# Designing an antibody Fv against a peptidoglycan-binding domain

The target is a peptidoglycan-binding domain-containing protein from Streptomycetaceae, possibly just one domain of it.

Target: MRTLFTGITRKAGIAVAAAGIATGIMAGTATASTSAGWIGPGQTNNSHGVWCVQAAINASPVPTPILDEDGRYGSKTEAGIKAFQKYYHLTTNGKADGIVGPKTGNKVWDLDDNSTYCYTYVPTTY

Starting Fv: VH: EVQLVESGGGLMRPGGSLKLSCAASGFTINKHLMSWVRQTPEKRLEWVAYIEPKDGDTYYADTEKGRFTISRDNAKNTLYLQLSSLKIEDTAMYYCVRDNRRRRTMDYWGQGTSVTVSS VL: DIKMTQSPSSMYASLGERVTFTCKASQDIYDSVSWFQQRPGKSPKTLIYRADKLADGVPSRFSGSGSGQDYSLTISSLEYEDMGVYFCLQFFKLPLTFGGGTKLELK

A model of the two together, with the target as the first chain:
């Protein structure tokens, strides 16, 4: 099984016939950005995703107070997200909603130094 | 090792144009926020422009950005500043700078290239 | 634009003295300030970032403090190599702006 990570991999549907494998493994590997939880008011706010957002905002030219990179969604992080959205024109009907879905997440991920890590936790269209 | 090497400065008359270059090594230029900063003969430091990583959005201290244009060539790993319609007050040492927004600072400075504008 | 006012514009000090430079912003800048040293004939070098963080390789005799609009750089015990001009920078809001500098000379 170990050798399949070498890339020859998916021929013959490598007996991914095990339903749990197909669904579970794809769901597990699809913790990739397109299935990552959203961040914002009323969202799950996974602490790793929140940390990635905080780090990206702090790395951006957006004029906002420096956020604590603590993985905790609060009013300061929300204000930072809204300022980030306004700065980059990531708004809906001219309003910043404070929600990191794929549109905002694409820019967050572009700015993250830890892009491989944050890909799992920040929603994007990539 | 990070290095920034500016070139292209010189002596110019008012109204002239000049293109400054900054060859970067030790890092990939389009992954970083990059600035031009100038130092006047009175030793004041003035931020001129920067270009954002990846997407390359540009921002200028001078609201008449048509006078100055920041750009980069990612294949050559080189930053540029096009100076146009030069004025005597543009006389300065021009530094290429790699910024660090997360630290709220400028991590690396080149040695500078001198621009003198006189009649 | 955010104005950064440095004081004093120049200062004479003796080896081993404690020296303090100040920088006042025209509005809150939320610790988005850094300090640079420029030795004669050299490019600026970062000493302090985010108000009070020591940059890599900078001697521990340098320290930064302050909040809001008021920030300071301190050298606890002056050495020969510390002569030069010191600048603050606000990196909160465009345009980025520097203070006017403080020239430090040996007494």
């Amino acid at each position: 099984m170990r050798t399949l990570f070498t890339g020859i991999t998916r021929k013959a549907g490598i007996a991914v016939a095990a339903a749990g494998i197909a669904t579970g493994i794809m769901a597990g590997t699809a913790t990739a950005s397109t299935s990552a939880g959203w961040i914002g008011p009323g969202q799950t706010n996974n602490s790793h995703g929140v940390w990635c957002v905080q780090a990206a905002i702090n790395a951006s030219p957006v004029p906002t107070p420096i956020l604590d990179e603590d993985g905790r969604y609060g009013s300061k992080t929300e204000a930072g997200i809204k300022a980030f959205q306004k700065y980059y024109h990531l708004t809906t009907n001219g309003k910043a909603d404070g929600i990191v879905g794929p549109k905002t997440g694409n820019k967050v991920w572009d700015l993250d130094d830890n892009s491989t890590y944050c890909y799992t936790y920040v929603p994007t269209t990539y | 090792e990070v290095q920034l090497v500016e070139s292209g400065g010189g002596l110019m008359r008012p109204g002239g144009s000049l293109k400054l270059s900054c060859a970067a090594s030790g890092f990939t230029i389009n992954k970083h926020l990059m600035s031009w900063v100038r130092q006047t003969p009175e030793k004041r430091l003035e931020w001129v422009a920067y270009i954002e990583p990846k997407d390359g959005d540009t921002y200028y201290a001078d609201t008449e950005k048509g006078r100055f244009t920041i750009s980069r060539d990612n294949a050559k790993n080189t930053l540029y500043l096009q100076l146009s319609s030069l004025k005597i007050e543009d006389t300065a040492m021009y530094y290429c700078v790699r910024d660090n927004r997360r630290r709220r600072t400028m991590d690396y400075w080149g040695q500078g290239t001198s621009v003198t504008v006189s009649s | 634009d955010i104005k950064m006012t440095q004081s004093p514009s120049s200062m004479y000090a003796s080896l081993g003295e404690r020296v303090t430079f100040t920088c006042k912003a025209s509005q809150d800048i939320y610790d988005s300030v850094s300090w640079f040293q420029q030795r004669p004939g050299k490019s600026p070098k970062t000493l302090i970032y985010r108000a009070d963080k020591l940059a890599d390789g900078v001697p521990s005799r340098f320290s930064g403090s302050g909040s809001g609009q008021d920030y300071s750089l301190t050298i606890s015990s002056l050495e020969y190599e510390d002569m030069g001009v010191y600048f603050c920078l606000q990196f909160f809001k465009l345009p980025l702006t520097f203070g006017g500098g403080t020239k430090l000379e040996l007494k």

The site includes a loop around Pro61 and Ile66, helical residues such as Asn58, Tyr88 and Lys107, and the acidic Glu69, Asp110 and Asp113. Binder residues carry H: (heavy) or L: (light), target residues have no prefix, and each chain is numbered sequentially. Every structure and binding change here is computed, not measured.

## Step 1

H:Arg102 lies against Asn58 and Ala59 and forms a salt bridge with Glu69. H:Arg104 hydrogen-bonds to the Asn58 backbone and touches Ile66, while L:Phe92 covers Pro63 and Thr64. What do H:R102G, H:R104Y and L:F92N do together?

They are predicted to be very harmful, leaving no reliable binding arrangement. Losing positive charge and aromatic packing could both matter.

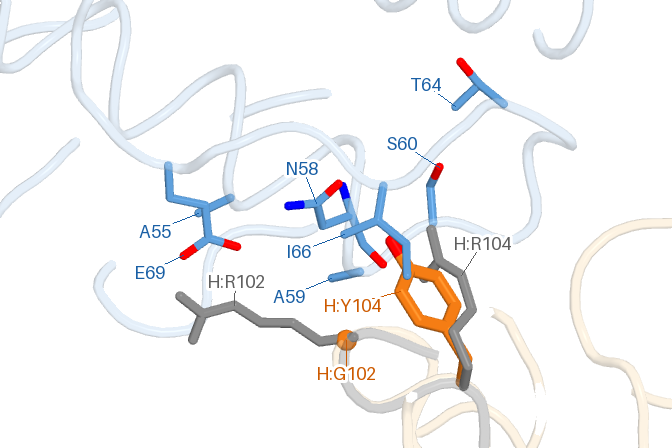
H:R102G and H:R104Y on the earlier pose near Asn58, Ile66 and Glu69, with old side chains gray, new ones orange and target residues blue. Each close-up shows one of several predicted models, with close polar atoms joined by dashes; the text counts only contacts that most of the models share.

## Step 2

H:Pro53 in CDR-H2 has no lasting target contact, and L:Tyr30 rests on Pro65. How do H:P53M and L:Y30V fare?

A much weaker binder is expected, with an uncertain placement. Replacing proline may loosen the loop, and valine may be too short to cover Pro65.

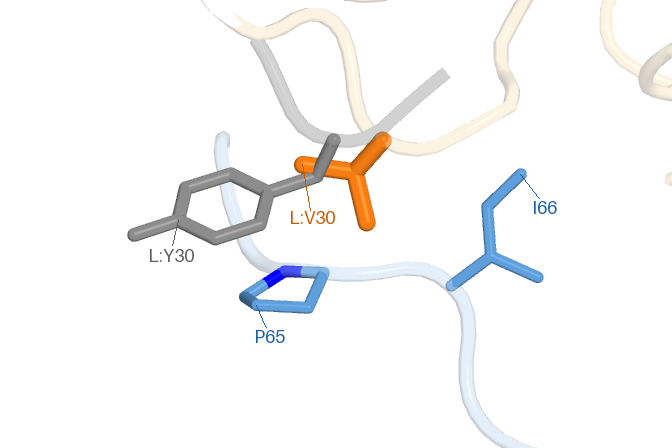
L:Y30V beside Pro65 and Ile66.

## Step 3

H:His32 in CDR-H1 makes no consistent contact. What happens with H:H32K?

The mutation is predicted to be harmless but no help. Lysine only grazes Asp113, probably too loosely for the opposite charges to count. The starting design stays.

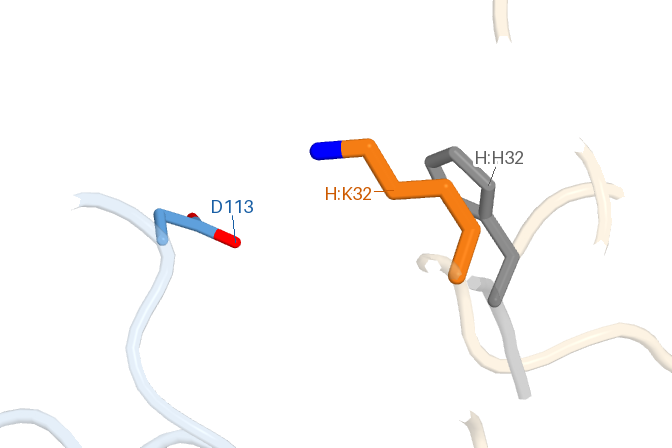
H:H32K near Asp113.

## Step 4

H:Tyr50 brushes Pro61 and Tyr87, H:Arg102 pairs with Glu69, and L:Tyr30 meets Pro65. What follows from H:Y50V, H:R102N and L:Y30E?

This combination is predicted to do great harm, and no trustworthy pose emerges. Asparagine cannot form a salt bridge and both rings are gone, though the blame cannot be apportioned.

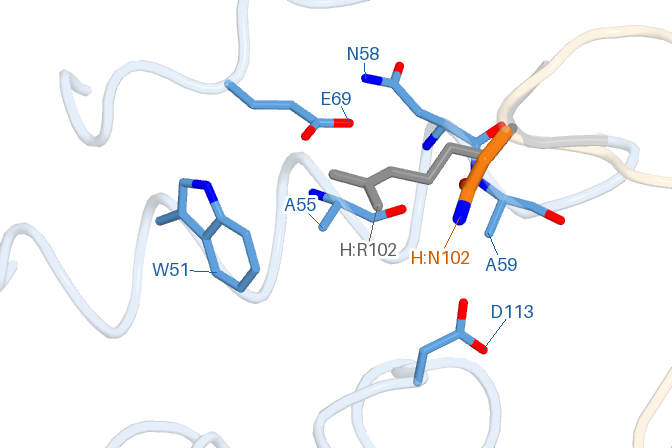
H:R102N on the earlier pose near Asn58, Ala59, Glu69 and Asp113.

## Step 5

H:Glu52 touches Pro61 and hydrogen-bonds to Tyr88. H:Tyr50 skims Pro61 and Tyr87, and L:Ser32 skims Ile66. How does the Fv take H:Y50K, H:E52D and L:S32I?

It is expected to be a far weaker binder and cannot be placed with confidence. The shorter aspartate may miss Tyr88, and lysine may suit the nonpolar Pro61 poorly.

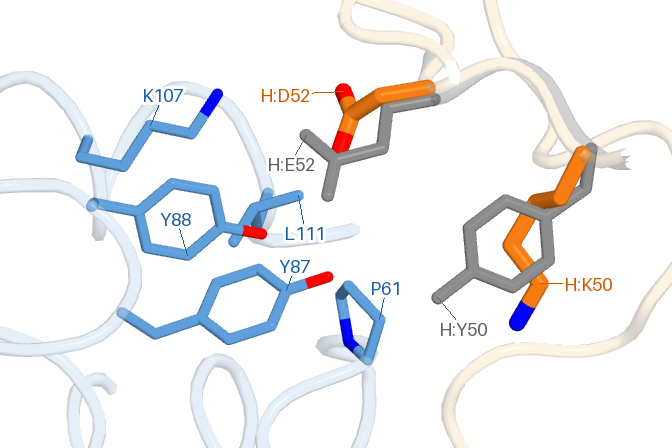
H:E52D and H:Y50K on the earlier pose near Pro61, Tyr87 and Tyr88.

## Step 6

H:Tyr50 has only glancing contact with Pro61 and Tyr87. What comes of removing its hydroxyl with H:Y50F?

The mutation is predicted to be very helpful and gives the best design so far. Phenylalanine settles against Pro61 and the Fv shifts, bringing H:Pro53 onto Leu111, H:Lys54 onto Trp109 and H:Asp55 onto Asp110. In these surroundings, dropping the hydroxyl probably lets CDR-H2 seat more closely.

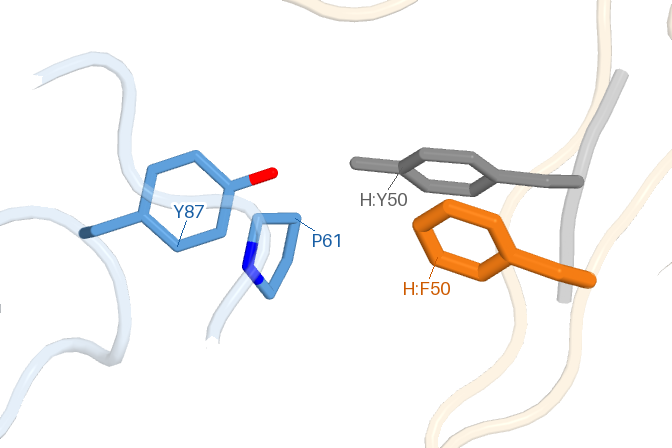
H:Y50F beside Pro61 and Tyr87.

## Step 7

H:Ile29 has no regular target contact, H:Phe50 sits on Pro61, and H:Arg104 engages the Asn58 backbone and Ile66. What is the effect of H:I29V, H:F50Y and H:R104K?

A much weaker binder is expected. The pose moves, tyrosine scarcely reaches Pro61, and lysine keeps only Ile66. H:Arg101 gains a hydrogen bond to the Ala59 backbone, but H:Glu52 loses its bonds to Tyr88 and Lys107, and H:Pro53 leaves Leu111. The closer seating of CDR-H2 seems undone.

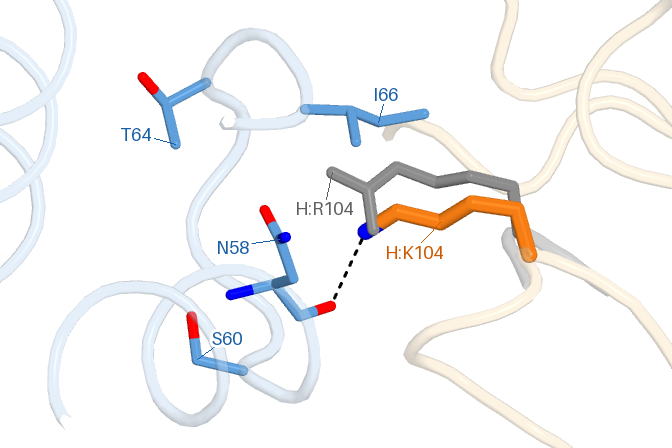
H:R104K near Asn58 and Ile66.

## Step 8

H:Asp55 pairs with Lys107 but lies against the like-charged Asp110. H:Arg102 contacts Ala55, Asn58 and Ala59 and bridges to Glu69 and Asp113. Where do H:D55K and H:R102Y lead?

Together they are predicted to be severely harmful. Lysine touches Asp110 and tyrosine touches Asn58 and Glu69, but neither forms a salt bridge. As the Fv shifts, H:Pro53 loses Leu111 and H:Arg104 its hydrogen bond. The lost charge pairs likely outweigh any relief from repulsion.

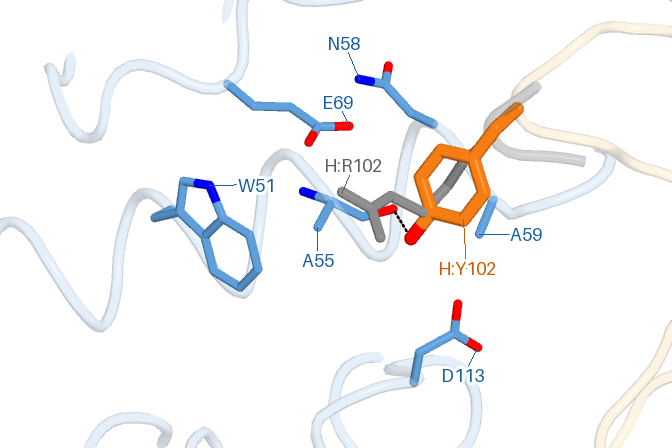
H:R102Y near Asn58, Glu69 and Asp113.

## Step 9

H:Glu52 bonds to Tyr88 and Lys107 and touches Leu111. H:Lys54 hydrogen-bonds to the backbone of Trp109, Asp110 and Asp112, as H:Arg104 does to that of Asn58. What results from H:E52L, H:K54M and H:R104H?

Far weaker binding is expected, with no dependable pose. Leucine and methionine cannot reproduce those polar bonds and histidine has less reach, which may explain the loss.

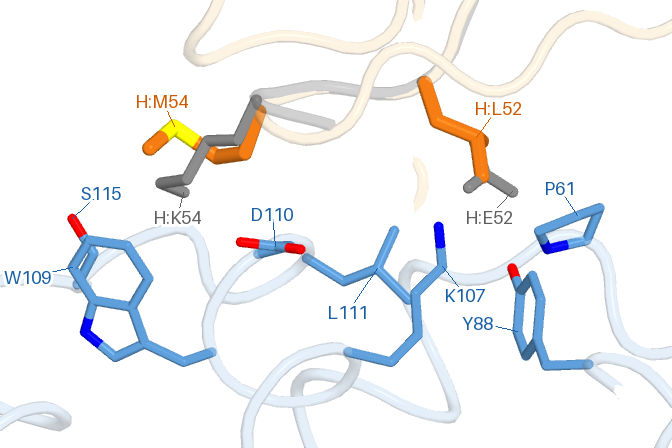
H:K54M and H:E52L on the earlier pose near Tyr88, Lys107, Trp109 and Asp110.

## Step 10

Neither H:Ile29 nor H:His32 holds a target contact, while H:Asp57 forms a salt bridge with Lys107. How do H:I29V, H:H32K and H:D57I compare with the best design so far?

They are predicted to be helpful, and all are carried forward. In a shifted pose, isoleucine lies against Tyr88, H:Lys32 pairs with Asp113, and H:Asp55 no longer presses on Asp110. Valine makes no steady contact. H:H32K alone changed little earlier, so any benefit from it probably depends on the accompanying changes.

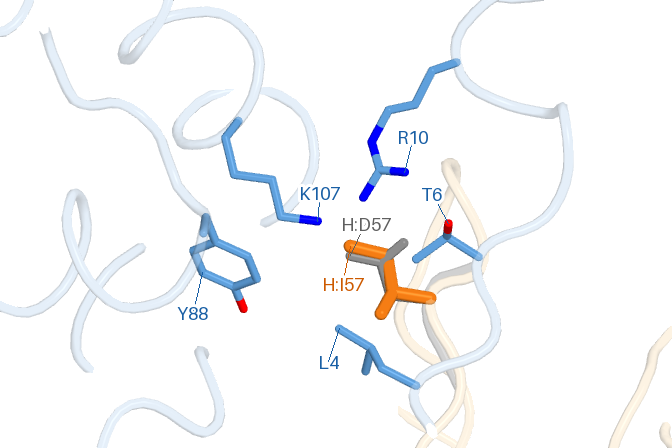
H:D57I near Tyr88 and Lys107, with the old binder laid onto the new pose.

## Step 11

H:Phe50 still rests on Pro61, and H:Arg104 on Ile66 with a bond to the Asn58 backbone. What do H:F50Y and H:R104K do in this setting?

The variant is expected to be a much weaker binder. Lysine keeps arginine's contacts and H:Arg101 bonds to the Ala59 backbone, but tyrosine only skims Pro61. The pose shifts, costing H:Lys32 its salt bridge, H:Glu52 its packing on Tyr88 and H:Pro53 its contact with Leu111. These wider losses are the likely cause.

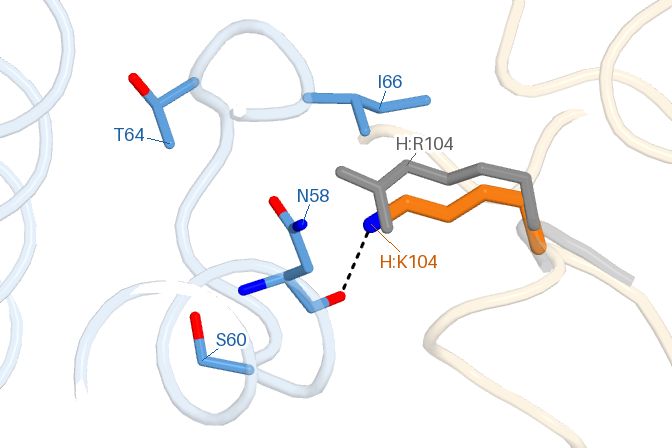
H:R104K among Asn58, Ser60, Thr64 and Ile66.

## Step 12

L:Asp31 in CDR-L1 only just reaches Ile66. Does L:D31N make a difference?

It is predicted to be harmless, with no real gain, and is not kept. Asparagine brushes Ile66 just as lightly, suggesting that charge matters little here.

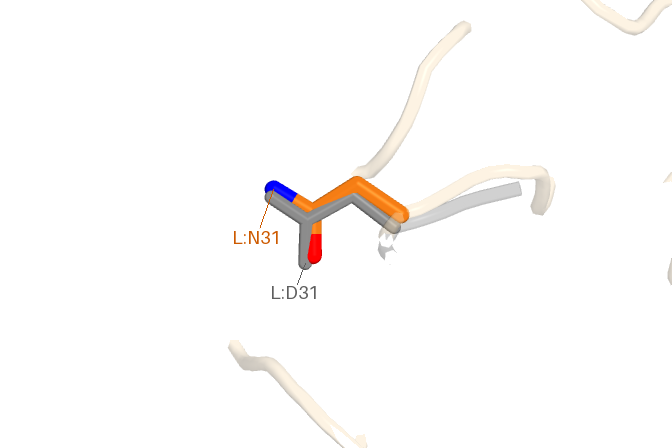
L:D31N, with no target residue close enough to draw.

## Step 13

H:Phe50 meets Pro61, H:Arg104 meets Asn58 and Ile66, and L:Val33 has no persistent target contact. What about H:F50Y, H:R104K and L:V33L?

Great harm is predicted. The gains and losses of step 11 recur, including the loosened contact with Pro61 and the broken Asp113 salt bridge. Leucine adds no contact and apparently cannot offset the heavy-chain pair.

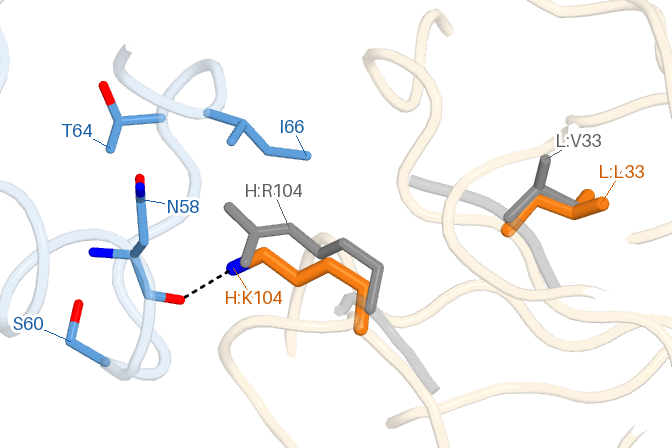
H:R104K and L:V33L, shown with Asn58 and Ile66.

## Step 14

H:Phe50 and L:Leu94 of CDR-L3 both lie against Pro61. What is the outcome of H:F50Y with L:L94S?

A stronger binder is expected, and both mutations are kept. Tyrosine now sits on Pro61 and hydrogen-bonds to Tyr87, while serine barely reaches Pro61. H:Arg102 gains a backbone-to-backbone hydrogen bond with Asn58, although H:Lys54 leaves Trp109 and H:Tyr59 leaves Pro61. The smaller serine may make room for the hydroxyl, but it was never tested alone. Unlike the earlier returns to tyrosine, this one also keeps H:Arg104.

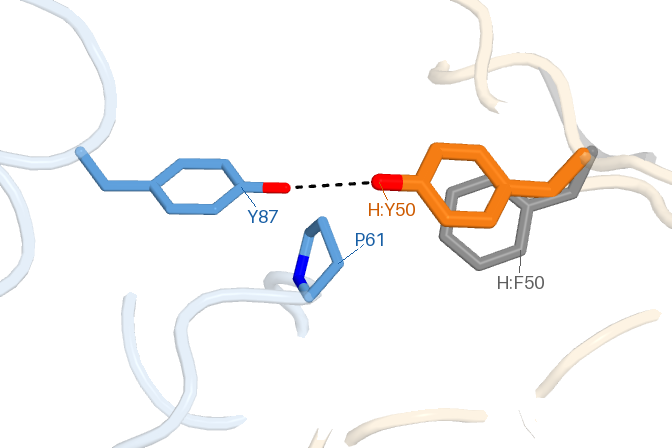
H:F50Y beside Pro61 and Tyr87, with the old binder laid onto the new pose.

## What the target wants

The best design overall comes from step 14 and differs from the start by H:I29V, H:H32K, H:D57I and L:L94S. It is expected to be a much stronger binder, and its interface is modelled with confidence.

Final Fv: VH: EVQLVESGGGLMRPGGSLKLSCAASGFTVNKKLMSWVRQTPEKRLEWVAYIEPKDGITYYADTEKGRFTISRDNAKNTLYLQLSSLKIEDTAMYYCVRDNRRRRTMDYWGQGTSVTVSS VL: DIKMTQSPSSMYASLGERVTFTCKASQDIYDSVSWFQQRPGKSPKTLIYRADKLADGVPSRFSGSGSGQDYSLTISSLEYEDMGVYFCLQFFKSPLTFGGGTKLELK

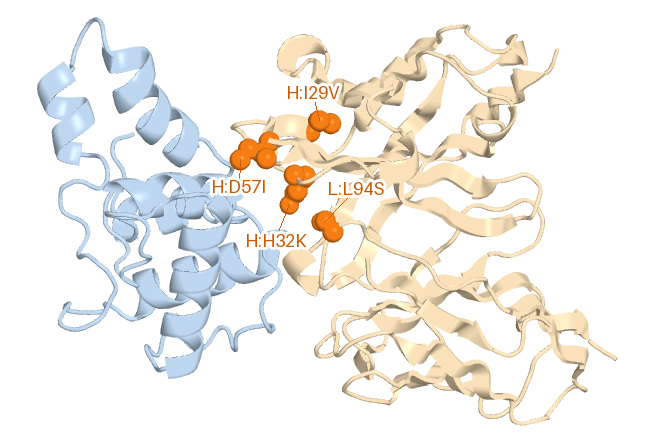
The final complex, with the target pale blue, the binder pale orange and side chains that differ from the start as orange spheres.

The predictions favor an aromatic ring at H:50 against Pro61: phenylalanine alongside L:Leu94, or tyrosine alongside L:Ser94. They also favor nonpolar packing, with H:Pro53 on Leu111, H:Ile57 on Tyr88, and L:Tyr30 and L:Phe92 along the loop from Pro63 to Pro65.

The preferred charges complement the target's. H:Glu52 and H:Asp55 face Lys107, H:Lys54 lies on Asp110, H:Lys32 meets Asp113, and H:Arg102 reaches both Asp113 and Glu69. H:Arg101 and H:Arg104 supply long side chains along Asn58 to Ser60.

The predictions argue against replacing H:Glu52, H:Arg102 or H:Arg104, or giving up the rings at L:30 and L:92. These were only changed in combination, so their individual importance remains an inference.